The target is a glyoxalase-like domain-containing protein from Lachnospiraceae, possibly a single domain of it: MYEYEEECLEVFLKKQAQILGRVEFTTKEEADAFLSDCMACVCENLEEVREYLEEAGMDAYGMSDTELLSQSELFALSGGRFLVVEG

The starting binder is a nanobody of 119 residues: QVQLQESGGGLVQAGGSLRLSCAASGITFRGNTIAWYRQTPGKQRERIAIIFRVGIINYVDSVKGRFTISRDDAKNTMYLQMNSLIPEDTAVYYCNLKDIADGTRLYFWGRGTQVTVSS

Modelled complex:
């Protein structure tokens, strides 16, 4: 039904203020539409996150793992995965 | 050919104001997510202000209440009004456009404009 898996929607709904500055969305349908509009990406590990951000013009290869994990665009998922939302 | 060009940077005393502009050619700000980033030497670029294409506006805490992002779609220009500047605002400021077209995500960056805030 949704384009994004349930975990992505649940994590984003809980932590959306991290990137939006406030709670804007309250339903999975709204979250799915927003993530689809942003083309949010599920990365399998931190190296994929680094590659993704580097392509977006961030100097991700120059960041330590700690700096990378602190980016507001990253939302931790189970299995060491990340949802990356860049707007 | 897409080009983004920042202007309005310079040297300003603490407490002062500057207004940065970013003019776009080859692409429009209307319908796209637009943002201002800044970077100091040795650090990653930091997104300080954004207008999401759905209309939501957000700022990082260090600039909330002092900086205002806006756009004029008729002039295809976006702005960053910077008030109450402090030396910690010294950085190169970049405009950024995030374009989403038919399953493709494209990012465009300006060349940057230096802002220097003296105490």
């Amino acid at each position: 039904m949704y384009e994004y898996e349930e975990e992505c929607l649940e994590v984003f709904l809980k932590k959306q203020a991290q990137i939006l500055g406030r709670v804007e969305f309250t339903t999975k349908e709204e979250a799915d539409a927003f993530l689809s509009d942003c083309m949010a990406c599920v990365c399998e590990n931190l190296e994929e996150v680094r590659e993704y951000l580097e392509e977006a013009g961030m100097d991700a290869y120059g960041m330590s793992d700690t700096e990378l994990l602190s980016q507001s665009e990253l939302f931790a998922l189970s299995g060491g995965r990340f949802l990356v939302v860049e707007g | 050919q897409v080009q983004l060009q920042e202007s309005g940077g310079g040297l300003v005393q603490a407490g002062g104001s500057l207004r940065l502009s970013c003019a776009a050619s080859g692409i429009t700000f209307r319908g796209n997510t637009i943002a201002w980033y800044r970077q100091t030497p040795g650090k990653q670029r930091e997104r300080i202000a954004i207008i999401f294409r759905v209309g939501i506006i957000n700022y990082v805490d260090s600039v909330k209440g002092r900086f205002t992002i806006s756009r004029d779609d008729a002039k295809n220009t976006m702005y960053l009004q910077m008030n109450s500047l402090i030396p910690e605002d010294t950085a190169v400021y970049y405009c950024n456009l995030k374009d989403i077209a038919d399953g493709t995500r494209l990012y465009f960056w300006g060349r940057g404009t230096q802002v220097t805030v003296s105490s």

Numbering is sequential along each chain and follows no antibody scheme. No experiment stands behind the structures or binding outcomes described here; both are predictions.

The site mixes hydrophobic and acidic residues from helices and loops. In the binder's CDR2 loop, Phe52, Val54 and Ile56 cover a patch formed by target Leu20, Glu24, Phe25 and Phe34, while Arg53 makes a salt bridge with target Asp37. In CDR3, Lys98, Ile100, Arg105 and Tyr107 lie across target Cys38, Met39, Tyr52, Ala56 and Glu86. Framework residues Arg47 and Trp109 hydrogen-bond to the target backbone at Ile19 and Ala56, respectively. Each trial mutates the best design so far, called the template, and is compared with it.

In trial 1, predicted binding after Thr33Ser and Tyr107His together is about unchanged. In CDR1, Thr33 has no steady target contact, and Ser33 only grazes target Gly87. In CDR3, Tyr107 rests against target Ala56 and Glu86, whereas His107 rests against Ala56 and Met58, hydrogen-bonds to Glu86 and makes a backbone hydrogen bond with Ala56. These additions bring no net gain, and the starting design remains the template.

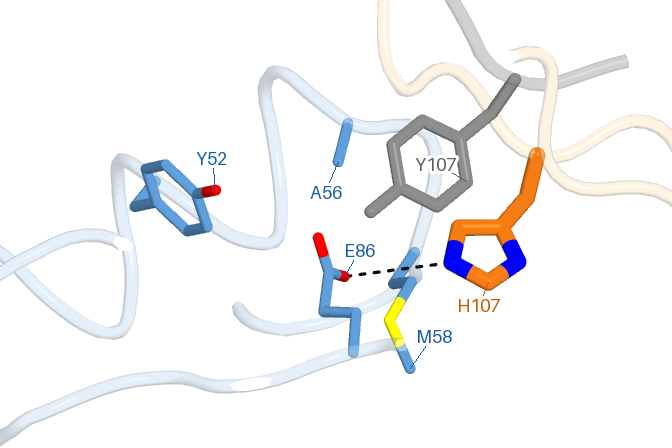
Tyr107His near target Tyr52, Ala56, Met58 and Glu86, with the old side chain in gray, the new one in orange and target residues in blue. These views use one predicted model apiece and draw its polar contacts as dashes; the text counts only contacts that most of the models share.

For the binder carrying Arg53Asn in trial 2, the computed association is disfavored relative to the template. The short, neutral asparagine cannot keep the salt bridge from CDR2 to target Asp37 and hardly reaches that residue. Binder Ile100 also loses its contact with target Cys38. Either loss may contribute, and the mutation is dropped.

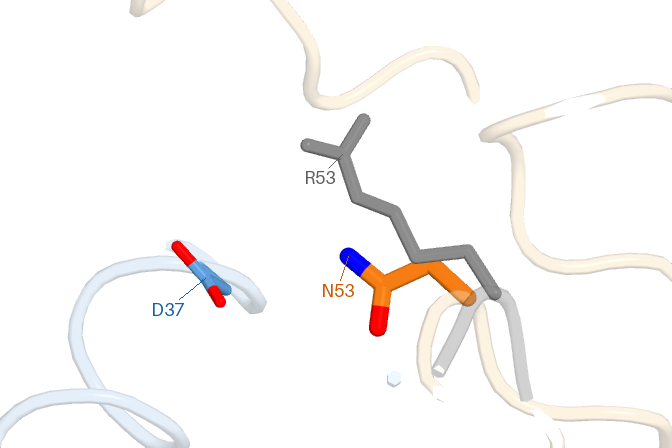
Arg53Asn beside target Asp37.

Trial 3 models Ile57Glu, which appears to leave binding essentially unaffected. Ile57 in CDR2 holds target Arg22 through a backbone hydrogen bond, while Glu57 only brushes Leu20 and Arg22. The new carboxylate forms no salt bridge with the arginine, and the side chain here seems to matter little. The template keeps Ile57.

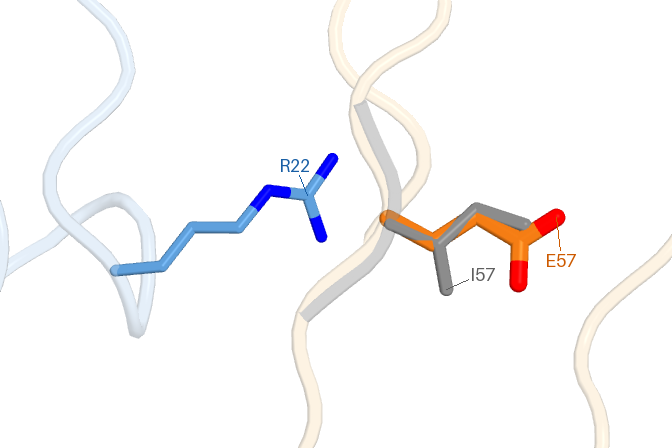
Ile57Glu beside target Arg22.

Binding after Phe52Gln and Ile56Glu, in trial 4, is predicted to be far weaker. In the template, Phe52 lies against target Leu20 and Phe34, and Ile56 against Leu20, Glu24 and Phe25. The mutant cannot be placed on the target with confidence. Polar side chains probably suit this largely hydrophobic patch poorly, and Glu56 may also be repelled by target Glu24. The cost cannot be divided between the two mutations, and neither is kept.

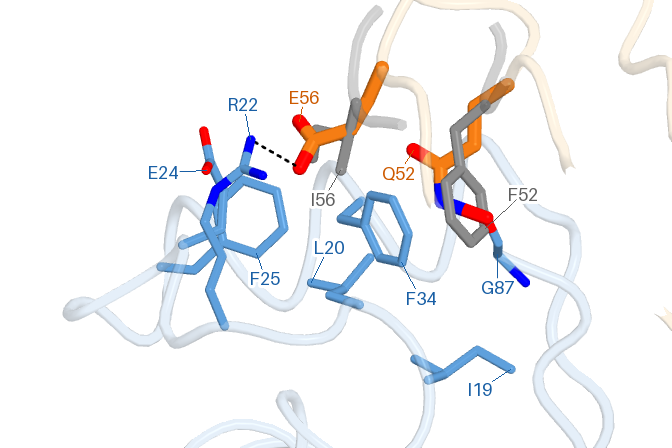
Phe52Gln and Ile56Glu among target residues including Leu20, Glu24, Phe25 and Phe34.

In trial 5, predicted binding after Lys98Arg is reduced. Lys98 in CDR3 sits against target Glu86, and arginine keeps that contact while adding a hydrogen bond to the Glu86 backbone. Elsewhere, however, binder Ile57 loses its backbone hydrogen bond to target Arg22, and binder Ile100 parts from target Cys38. The bulkier guanidinium group may shift how the binder sits, so that a local gain is paid for at a distance. Lys98 stays.

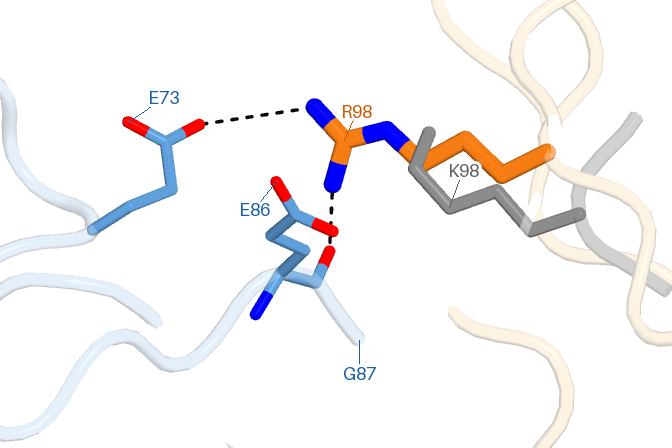
Lys98Arg with target Glu73, Glu86 and Gly87.

With Arg53Lys in trial 6, the modeled association is on par with the template. Lysine stays against target Asp37, with a hydrogen bond to its backbone in place of the salt bridge. Binder Arg105 meanwhile gains a salt bridge with target Glu86. The changes may roughly balance, and the template is retained.

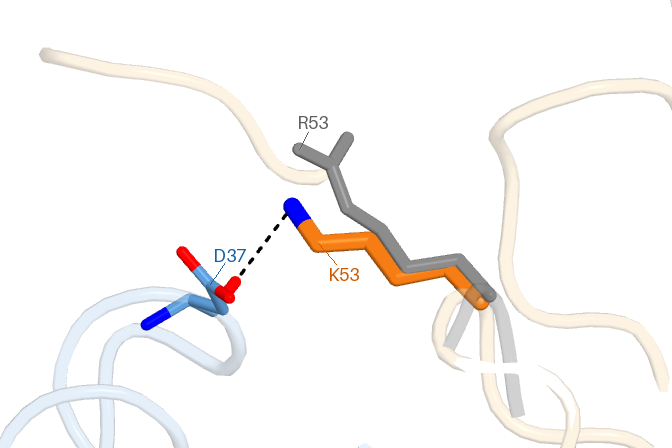
Arg53Lys beside target Asp37.

Trial 7 models Tyr107His alone, and it appears to enhance binding. The smaller ring keeps the contact with target Ala56 and gives up the one with Glu86, which now forms a salt bridge with binder Arg105. Histidine may leave more room for that pairing, although the same bridge brings no net gain in trial 6. Comparison with trial 1 suggests that Thr33Ser cancels the benefit there. The Tyr107His design becomes the template.

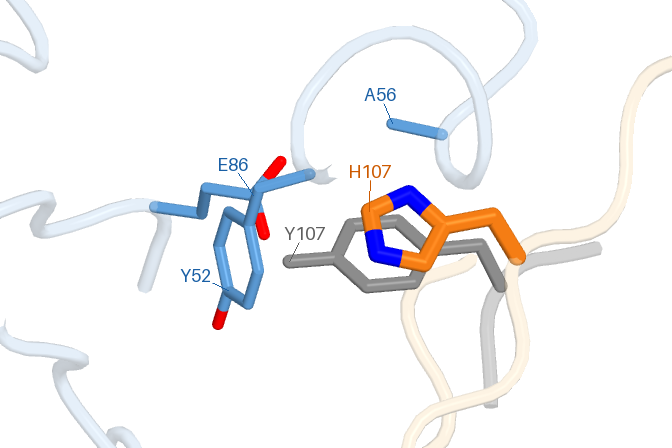
Tyr107His with target Tyr52, Ala56 and Glu86.

Binding after Thr33Tyr, in trial 8, is computed to be much weaker. In the current template, Thr33 of CDR1 lies against Gly87, the last residue of the target chain, and hydrogen-bonds to its backbone. With tyrosine, no reliable binding geometry emerges. A likely reason is that the large ring does not fit the space that threonine occupies. The mutation is rejected.

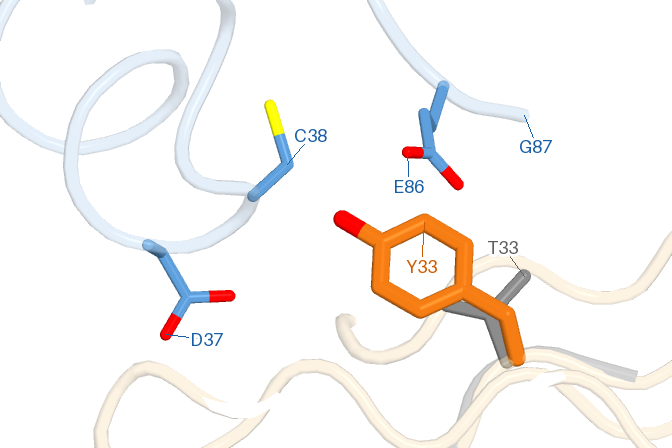
Thr33Tyr with target Asp37, Cys38, Glu86 and Gly87.

In trial 9, predicted binding after Val54Ile is effectively unchanged. Both side chains meet target Phe34 from CDR2, although neighboring Ile56 loses touch with target Phe25 in the mutant. The patch seems to accept a slightly larger aliphatic residue without benefiting from it, and Val54 stays.

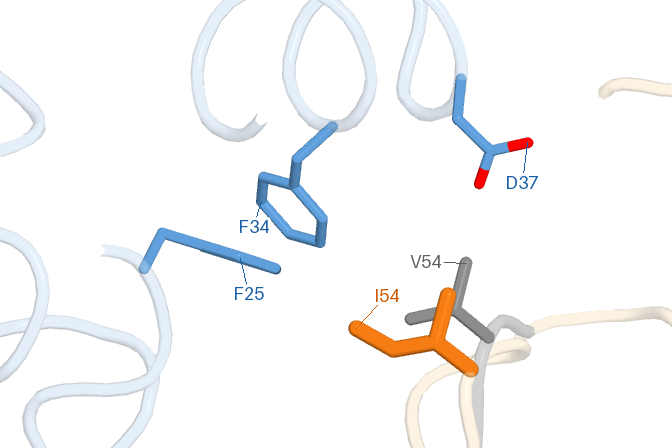
Val54Ile with target Phe25, Phe34 and Asp37.

For the binder carrying Arg53Pro in trial 10, the computed association is strongly disfavored. Proline makes no steady target contact, so the interaction with target Asp37 disappears. Binder Ile56 also leaves target Leu20, and binder Arg105 loses its salt bridge with target Glu86. Proline restricts the backbone and lacks an amide hydrogen, so it may distort CDR2 between the hydrophobic Phe52 and Val54. It is not carried forward.

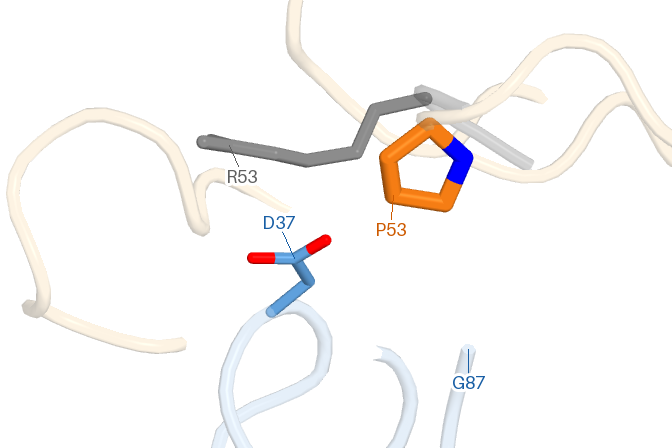
Arg53Pro with target Asp37 and Gly87.

Trial 11 models Asp102Gly, which appears to strengthen binding. Neither residue at this CDR3 position makes steady contact with the target. Nearby, binder Lys98 gains a hydrogen bond to the backbone of target Cys38, and binder Leu106 settles against target Ala56. The effect is presumably indirect: glycine may let the loop adopt a better-fitting shape, or removing a negative charge may ease the approach to an acidic target. Asp102Gly joins Tyr107His in the template.

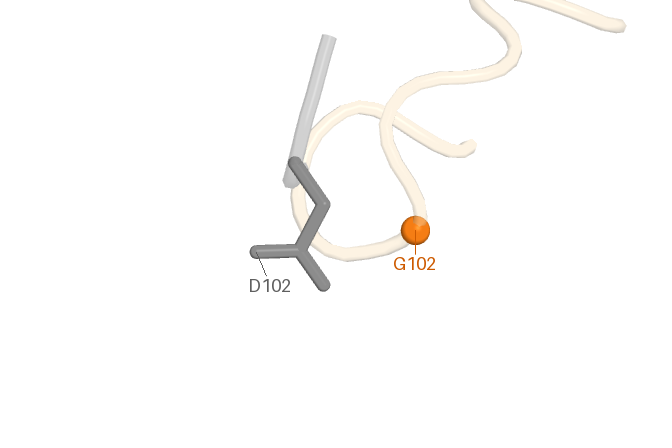
Asp102Gly, with the old binder laid onto the new pose and no target residue close enough to be drawn.

Binding after Arg105Ile, in trial 12, is predicted to be about the same. Arg105 in CDR3 lies along target Met39, Tyr52 and Ala56, hydrogen-bonds to Tyr52 and forms a salt bridge with Glu86. Isoleucine keeps only the Met39 contact, and binder Ile100 now reaches that methionine too. Hydrophobic packing may make up for the lost polar interactions. The template keeps Arg105.

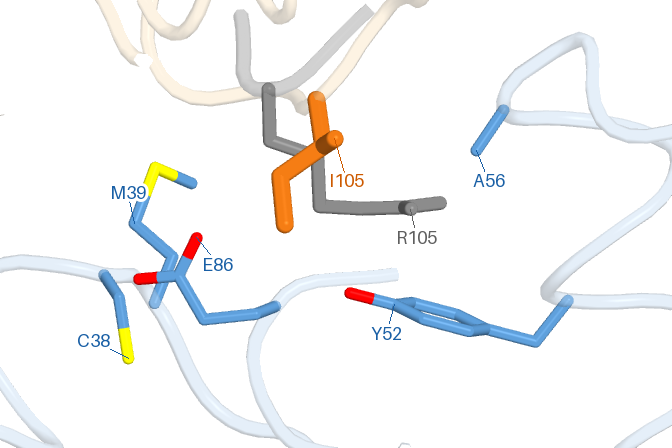
Arg105Ile with target Cys38, Met39, Tyr52, Ala56 and Glu86.

In trial 13, computed binding after Arg105Leu is also about unchanged. Of the arginine's partners, leucine touches only target Glu86, with no salt bridge. Binder Ile100 gains contact with target Met39, and binder Trp109 engages target Gly57 and the Ala56 backbone. In exchange, binder Lys98 and His107 lose their hydrogen bonds to the target backbone, and Leu106 leaves target Ala56. The interface appears able to rearrange around this position at little cost, and the template stands.

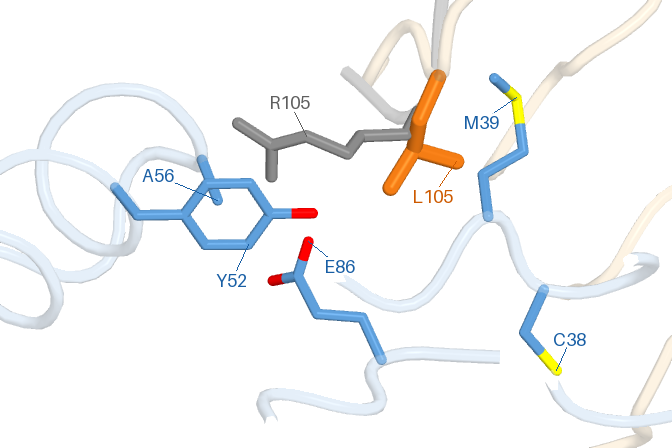
Arg105Leu with target Cys38, Met39, Tyr52, Ala56 and Glu86.

When trial 14 applies Arg53Lys to the current template, the modeled association is disfavored. Lysine keeps both the contact and the salt bridge with target Asp37, and binder Ile100 gains contact with target Cys38 and Met39. However, binder Lys98 loses its hydrogen bond to target Cys38, and binder Gln44 and Leu106 separate from target Glu67 and Ala56, respectively. The same mutation is neutral in trial 6, so its effect seems to depend on the rest of the binder. Arg53 stays.

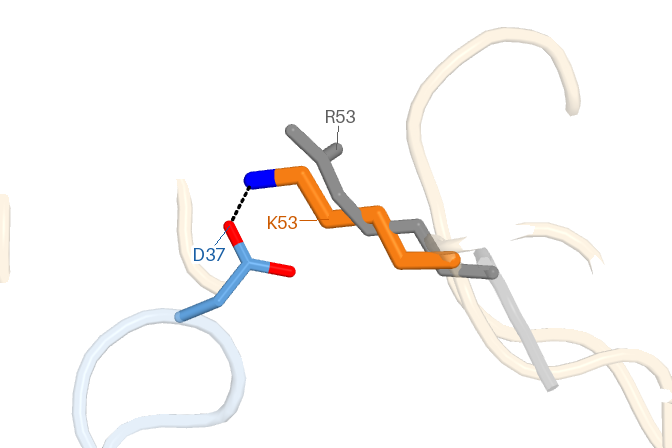
Arg53Lys next to target Asp37.

Trial 15 models Arg53Ser, and it appears to have little effect on binding. Serine gives up target Asp37 and only skims Gly87. Binder Arg105 trades its bonds to target Tyr52 and Glu86 for a salt bridge with Glu55. The Asp37 salt bridge thus seems dispensable here, and the contacts do not clearly explain why serine is tolerated when asparagine is not. The template is unchanged.

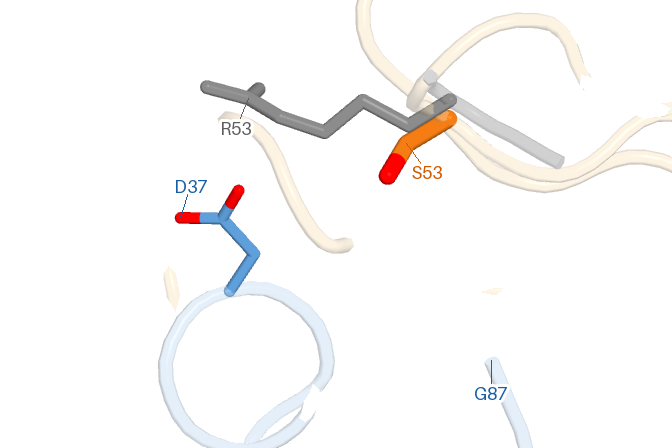
Arg53Ser with target Asp37 and Gly87.

Binding after Asp99His and Thr104Glu, in trial 16, is predicted to be stronger. Both CDR3 positions are peripheral: Asp99 grazes target Met39 and His99 has no steady contact, while residue 104 grazes Met39 before and after. Elsewhere, binder Arg45 meets target Met58, Ile100 meets target Cys38, and Arg53 adds a hydrogen bond to the backbone of target Asp37. The Gln44, Lys98 and Leu106 contacts lost in trial 14 are lost here too, so those losses alone do not decide an outcome. The binder may be reseating itself, but neither mutation can be credited separately. Both are kept.

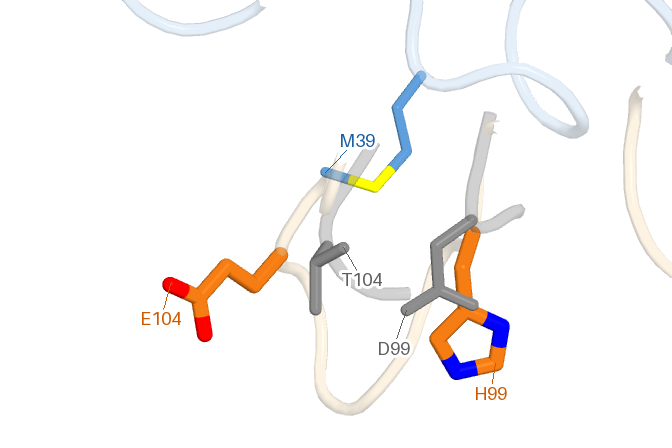
Asp99His and Thr104Glu near target Met39.

The best design overall carries Asp99His, Asp102Gly, Thr104Glu and Tyr107His. It is predicted to bind far better than the starting design, and its interface is modeled with confidence. Its sequence is: QVQLQESGGGLVQAGGSLRLSCAASGITFRGNTIAWYRQTPGKQRERIAIIFRVGIINYVDSVKGRFTISRDDAKNTMYLQMNSLIPEDTAVYYCNLKHIAGGERLHFWGRGTQVTVSS

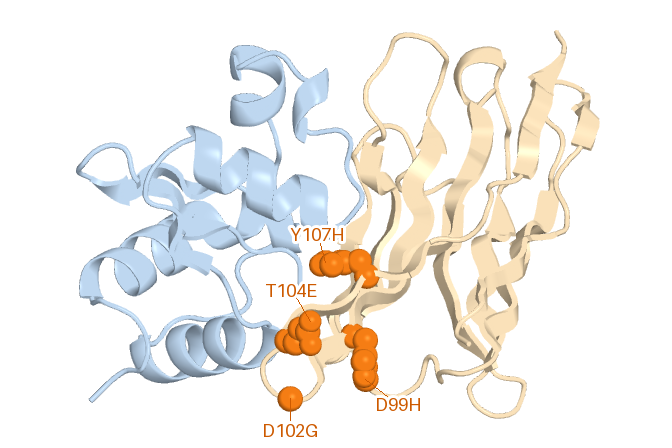
The whole final complex, with the target in pale blue, the binder in pale orange and the side chains that differ from the start as orange spheres.

The predictions favor a binder that covers target Leu20, Phe25 and Phe34 with hydrophobic CDR2 side chains, aromatic at 52 and aliphatic at 54 and 56, with Asn58 bonding to the backbone of target Ile19. In CDR3, they favor lysine at 98 against target Glu86 and histidine at 107 against target Ala56, with Ile100 covering target Cys38 and Met39. The framework takes part as well: Tyr37, Arg45 and Trp109 gather around target Met58. Binder Arg47, Arg53 and Arg105 pair with target Glu73, Asp37 and Glu86, respectively, although serine at 53 and isoleucine or leucine at 105 serve about as well where tried. At the edge of the interface, the predictions favor Gly102 and the combination of His99 with Glu104. They disfavor making 52 and 56 polar together, a bulky tyrosine in place of Thr33, arginine at 98, and proline, asparagine or, depending on the template, lysine at 53.